Design review of an antibody Fv against a gammaproteobacterial glutaredoxin

A tryptophan near the end of the target chain is the most distinctive residue of this site, a broad aromatic ring close to a run of loop residues. The target is a glutaredoxin from Gammaproteobacteria, and the binder is an antibody Fv. All structures and outcomes here are computed, and none has been checked by experiment.

Target sequence: MPRYILDESKIHPRIQSTVENSFREVVEEVISMVEKEPVVVIGMAGNPNCKRACKILDKQKKAYRYVEYGSYLKEWRKRNALKMWTGWKTFPMVFIDGILIGGAEDLKKWGQGE

Starting design: VH: QVQLQQSGAELVKPGASVKISCKASGYTFIYARDNWVKQRPGKGLEWIGQIYLEDGETNYNGKFKGKATLTADKSSSTAYMQFSSLTSEDSAVYFCARRVVSYEGLQHYWGQGTTLTVSS VL: DIQMTQTTSSLSASLGDRVSISCRASQDIDKYLNWYQQKPDGTVKLLIHYTAFLQSGVPSRFSGSGFGTDYSLTITNLEQEDIATYFCQQTLSYPYTFGAGTKLEIK

A model of the two together, with the target as the first chain:
Amino acid sequence: MPRYILDESKIHPRIQSTVENSFREVVEEVISMVEKEPVVVIGMAGNPNCKRACKILDKQKKAYRYVEYGSYLKEWRKRNALKMWTGWKTFPMVFIDGILIGGAEDLKKWGQGE
Amino acid sequence: QVQLQQSGAELVKPGASVKISCKASGYTFIYARDNWVKQRPGKGLEWIGQIYLEDGETNYNGKFKGKATLTADKSSSTAYMQFSSLTSEDSAVYFCARRVVSYEGLQHYWGQGTTLTVSS
Amino acid sequence: DIQMTQTTSSLSASLGDRVSISCRASQDIDKYLNWYQQKPDGTVKLLIHYTAFLQSGVPSRFSGSGFGTDYSLTITNLEQEDIATYFCQQTLSYPYTFGAGTKLEIK
């Protein structure tokens, strides 16, 4: 069963363009990275789980691309766009081979649980 | 549903060149890699190479370097594979297989295959 | 180049059976392994991406697992439509090599 998304026909035409285009550019940026890099970690400054995810990958000697979208008060609209797109409400967002694995704990579990 | 349409069967003579196309119907893809795969009758699959549609970057199996050339038309989401100096060893079915990342996530498509016959 | 070995070239089973098809890599491929189905008419589709992720439209009776160098595709409740050749492919490093295939026949 797919996640709940409000049907386009239930959005007033006056605001459809705004809803459709909200922060499309940041989503496209992440899509491009996910296509190019086997492992992508999307994070934010000051989040210990972002560092934890990178540490897990470092211990496994896996190459990855880490990208930060601001801190608590900076770039929150971009982070909201990414959360709305993926449905994942926290950082980090870890992508491996185009698959959203989840956060740091999910990454640990996927790697055979060390 | 997206479909990959490959160009039709080719019957050519040794030494000739041929160009096989692979076009997506219904969508224009930006973040897509088109892979090419060779299958001789009764044989397994061989990866020839790939091309990234966004910027034209290519990666080749060393076995096919100098034999195959991959190109793409980004605006039409069409990939091409050109062979040169054909021999009977090049007679095979050639597949395009496309890996696409979009706002809908990761998706994979295969073309129907193109039969190439090289005979004198 | 990473070599992919499917030691079983053909497999016969009965409708409703459970079968597993093995694939071994010459080195650790870190779960970067796909499974493909080629029907007798020659058409090919991806069944499983990245060891275990089923593609949309693939029946849940197909599953994949593996780690390191050893991977498997499992099919339960075999159906007539499962008559095909199954290929593994590593996607860790170029060239993205395939196994030789395992042909599944129904008795």

Numbering is sequential along each chain. Binder residues are marked heavy or light, and unmarked residues belong to the target. At the start, the light chain covers that tryptophan, W110, and nearby I96 and I99. The heavy chain lies against the helix bearing I31, E35 and K36, and both chains meet the loop residue D97. Each candidate is made from the working design, the best so far, and compared with it.

1. The changes are heavy V101->P / light D30->N. The valine, in CDR-H3, packs against I31 and E35, while the aspartate, in CDR-L1, forms a salt bridge with K62. The candidate ranks far worse, and the model cannot place it with confidence. Proline may distort the loop and asparagine gives up a charge pair, but their effects cannot be separated.

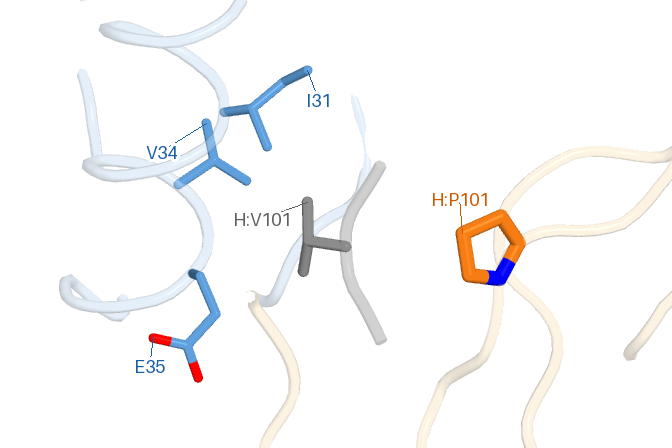
Heavy V101->P is laid onto the earlier pose beside I31, V34 and E35, with the old side chain gray, the new one orange and target residues blue. In every panel, a dashed line is a polar contact in that particular model; the text goes by what most predictions agree on, which may be fewer bonds.

2. Next comes heavy Y31->A / heavy L106->Q. The CDR-H1 tyrosine hydrogen bonds to E28 and rests on I31, S32 and E35; the CDR-H3 leucine covers G98. This pair is expected to give a weaker binder, with no reliable pose to inspect. Both changes remove nonpolar surface, which may be the cost.

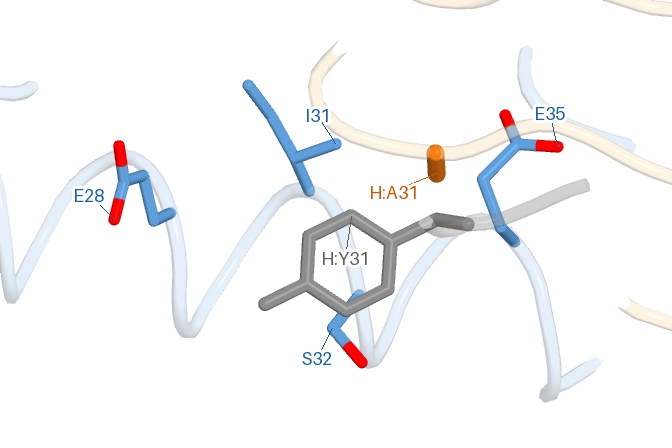
Heavy Y31->A is shown with the target's E28, I31, S32 and E35.

3. This candidate carries heavy Y103->S / light F53->Y. The CDR-H3 tyrosine hydrogen bonds to W85 through its own backbone, and the CDR-L2 phenylalanine lies against I99, I101 and W110. It ranks far worse, and its placement is uncertain. Serine might support the loop less well, or the added hydroxyl might sit badly on a hydrophobic patch.

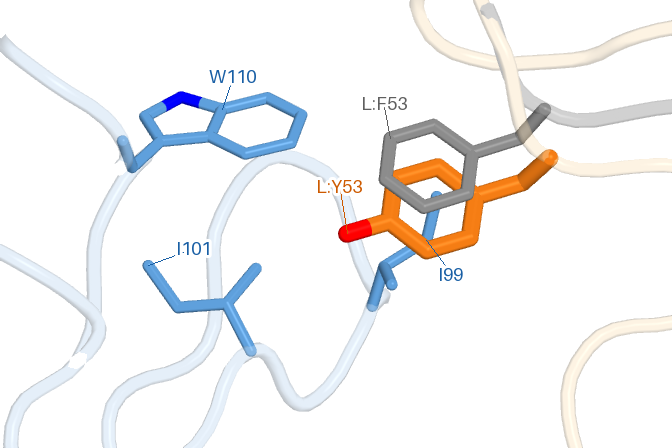
Light F53->Y is shown with the target's I99, I101 and W110.

4. Here the changes are heavy S102->Y / light F53->Y. The CDR-H3 serine only grazes I31 and W85, and the phenylalanine has the contacts just described. A much weaker binder is predicted, again without a trustworthy pose. Suspicion falls on the tyrosine at light 53, shared with candidate 3, although it is never tested alone and extra bulk at heavy 102 could also hurt.

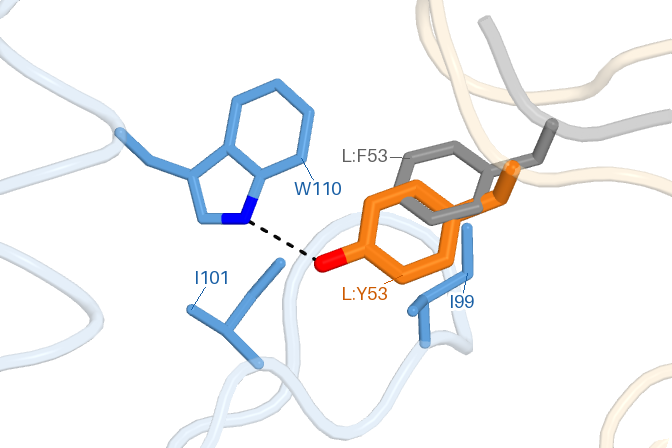
Light F53->Y appears beside the target's I99, I101 and W110.

5. Heavy R33->E / heavy V101->L alters two neighbors of E35. The CDR-H1 arginine forms a salt bridge with it, and the valine touches both it and I31. The result ranks far worse, and no dependable pose emerges. Facing E35 with another acid is probably repulsive, and leucine may crowd the helix. The starting design remains the working design.

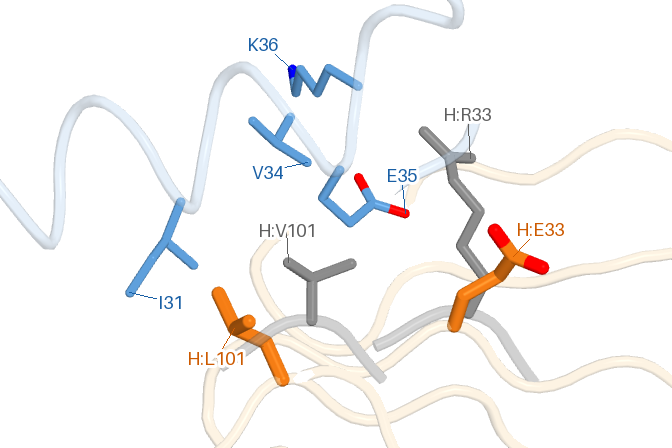
Heavy V101->L and heavy R33->E are laid onto the earlier pose beside I31, V34, E35 and K36.

6. Light Y50->L / light F53->H replaces two CDR-L2 rings. The tyrosine packs against I96, D97 and W110 and hydrogen bonds to W110, while the phenylalanine touches I99, I101 and W110. The candidate ranks better and becomes the working design. Leucine keeps the tyrosine's packing partners and adds I99, without the hydrogen bond, and histidine touches only I99. Elsewhere, light K31 gains a hydrogen bond to the E114 backbone, and framework residue light F67 meets G111 and G113. The smaller pair may let the light chain settle against the target's tail.

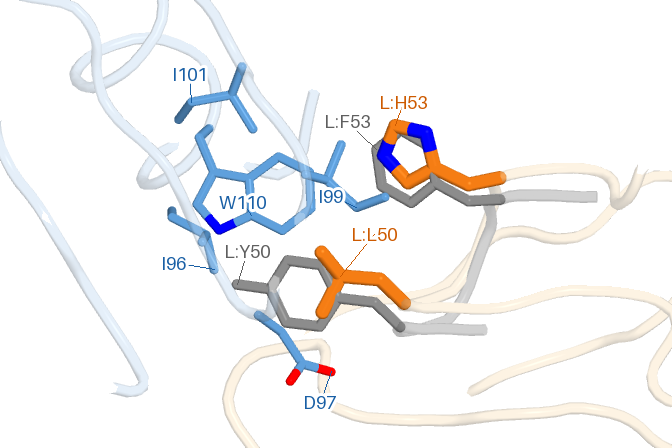
Light Y50->L and light F53->H are shown with I96, D97, I99, I101 and W110.

7. The next pair is heavy Y103->Q / light K31->N. The tyrosine makes its backbone bond to W85. The CDR-L1 lysine hydrogen bonds to the backbones of W110 and E114 and packs against W110 and G113. The expected binder is much weaker. Glutamine preserves the W85 bond, but asparagine retains only packing on W110. A short, neutral side chain probably cannot hold the tail, though losing the tyrosine ring may also matter.

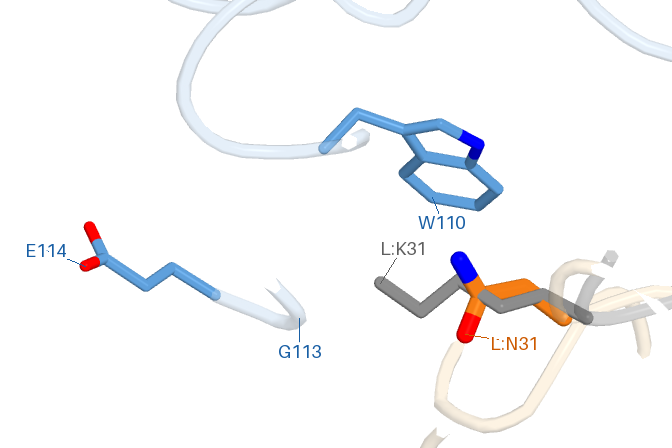
Light K31->N is shown with the target's W110, G113 and E114.

8. Heavy L106->I / light K31->I changes the leucine over G98 and the lysine bonded to the tail. This candidate ranks far worse, with a pose too uncertain to read. Isoleucine has no side-chain donor for backbone carbonyls, a likely problem at light 31, and its branching could also disturb CDR-H3.

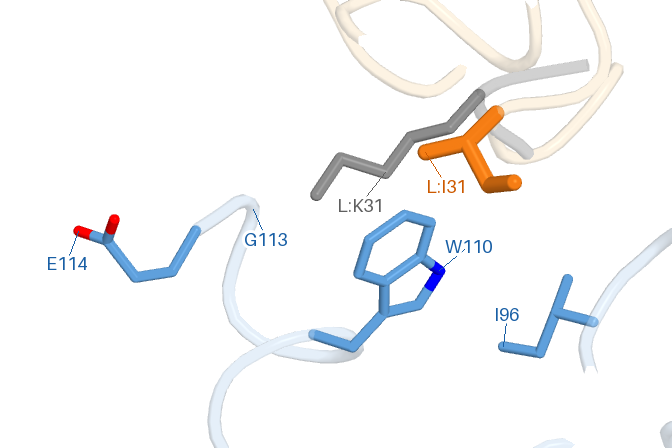
Light K31->I is shown with the target's I96, W110, G113 and E114.

9. With heavy Y103->E / light K31->L, the residues that contact W85 and the tail change together again. Binding is predicted to be much weaker. The W85 backbone bond survives, while leucine touches only W110. The resemblance to candidate 7 suggests that packing cannot replace the lysine's charge and hydrogen bonds, but both candidates also remove heavy Y103.

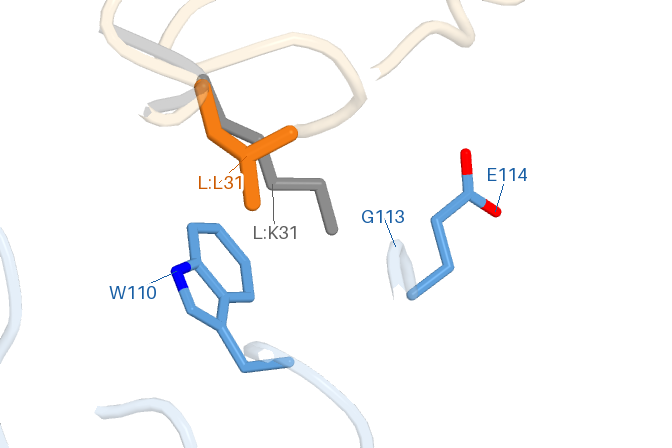
Light K31->L is shown with the target's W110, G113 and E114.

10. The changes are heavy Y31->K / heavy L106->F. In the working design, the tyrosine rests on I31, S32 and E35, and the leucine on G98. The ranking is essentially unchanged, so neither change is kept. Lysine hydrogen bonds to S32, and phenylalanine merely brushes D97, G98 and I99. Heavy R99 gains a salt bridge with E35, while hydrogen bonds from heavy Y52 to E35 and light H49 to D97 disappear. Gains and losses appear to cancel.

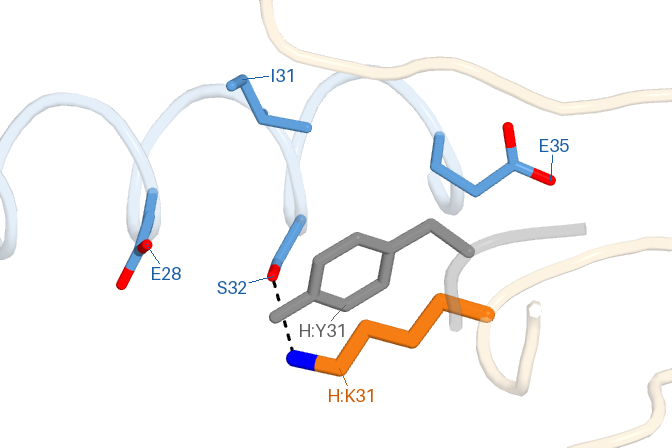
Heavy Y31->K is shown with the target's E28, I31, S32 and E35.

11. Heavy R99->F / heavy L106->F falls entirely within CDR-H3. The arginine forms a salt bridge with D97 and hydrogen bonds to its backbone; the leucine covers G98. The candidate ranks far worse and cannot be positioned reliably. Since phenylalanine at heavy 106 is tolerated in candidate 10, the likelier cause is losing the arginine's charge beside D97.

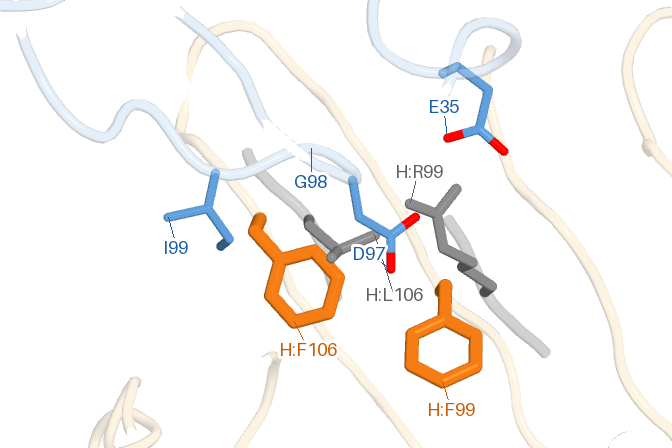
Heavy L106->F and heavy R99->F are shown with E35, D97, G98 and I99.

12. This candidate combines heavy Y31->R / heavy S102->F. The tyrosine lies along I31, S32 and E35, and the serine has only glancing contact with I31 and W85. A weaker binder is expected. Arginine forms a salt bridge with E28, phenylalanine just reaches I31, and heavy Y52 loses its hydrogen bond to E35. The new charge pair may be too exposed to repay what is lost, or the ring may fit poorly.

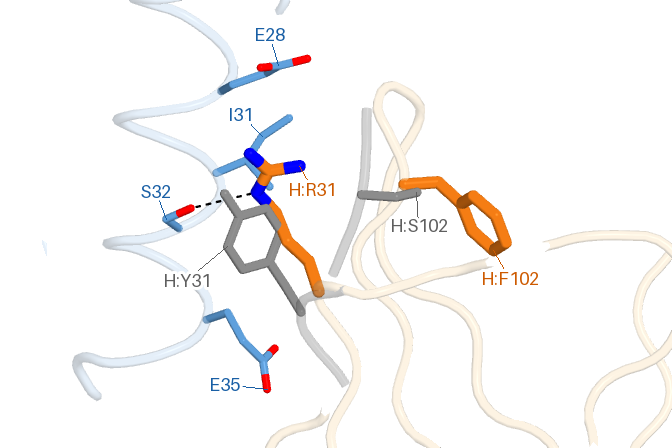
Heavy Y31->R and heavy S102->F are shown with the target's E28, I31, S32 and E35.

13. The changes are heavy Y52->F / light K31->R. The CDR-H2 tyrosine packs against and hydrogen bonds to E35, and the lysine holds W110, G113 and E114. The candidate is expected to be a stronger binder and becomes the working design. Phenylalanine packs against E35 and K36. Arginine keeps the W110 backbone bond and packing on W110 and G113, but not the E114 bond. Heavy Y31 regains its bond to E28, heavy R33 adds hydrogen bonds to E35, and heavy R99 loses its bond to the D97 backbone. Arginine preserves a long, positive side chain at the tail, and removing the hydroxyl may help heavy R33 engage E35.

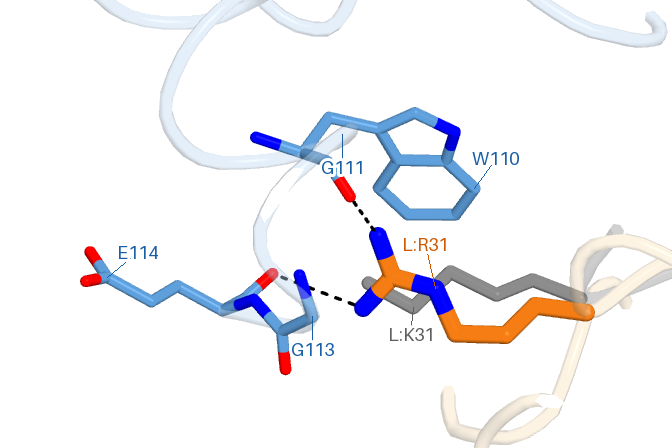
Light K31->R is shown with the target's W110, G111, G113 and E114.

14. Heavy V101->S / light Y32->F changes the valine against I31, V34 and E35 and the CDR-L1 tyrosine against I96 and D97. This ranks better, and both changes are kept. Serine hydrogen bonds to E35, and phenylalanine adds P38 to the ring's contacts. Heavy R99 gains a salt bridge with E35, while heavy F52 no longer packs against it. A small donor plausibly suits the acid, and a plain ring the nonpolar P38 and I96, though neither change is isolated.

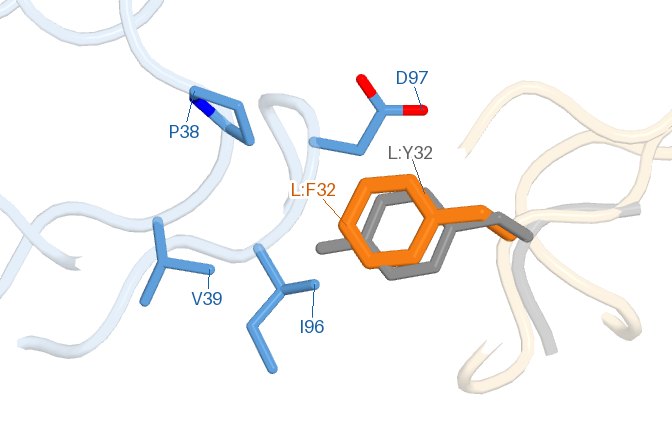
Light Y32->F is shown with the target's P38, V39, I96 and D97.

Candidate 14 is the best overall, ranking far better than the start with a confidently predicted interface. It carries heavy Y52->F / heavy V101->S / light K31->R / light Y32->F / light Y50->L / light F53->H.

Final design: VH: QVQLQQSGAELVKPGASVKISCKASGYTFIYARDNWVKQRPGKGLEWIGQIFLEDGETNYNGKFKGKATLTADKSSSTAYMQFSSLTSEDSAVYFCARRVSSYEGLQHYWGQGTTLTVSS VL: DIQMTQTTSSLSASLGDRVSISCRASQDIDRFLNWYQQKPDGTVKLLIHLTAHLQSGVPSRFSGSGFGTDYSLTITNLEQEDIATYFCQQTLSYPYTFGAGTKLEIK

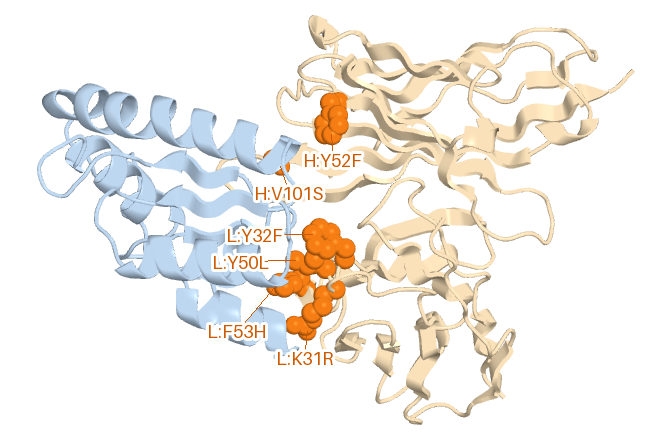
The whole final complex is shown with the target pale blue, the binder pale orange and the side chains that differ from the start as orange spheres.

The predictions favor positive charge and hydrogen bond donors around E35 and D97: arginines at heavy 33 and 99, serine at heavy 101 and histidine at light 49. Acids meet the target's lysines, with heavy D55 and heavy E57 at K36 and light D30 at K62. The surface formed by P38, I96, I99 and W110 suits light F32, light L50 and light H53, while heavy Y31 and heavy F52 rest on the helix. The tail appears to need a long, positive side chain at light 31, with light F67 packed alongside.

The predictions argue against removing either heavy arginine, placing a neutral residue at light 31, or putting tyrosine at light 53. Proline or leucine at heavy 101, rings at heavy 102 and replacements for heavy Y103 also appear only in candidates that rank worse. Because every change comes in a pair, these preferences for single positions remain inferences.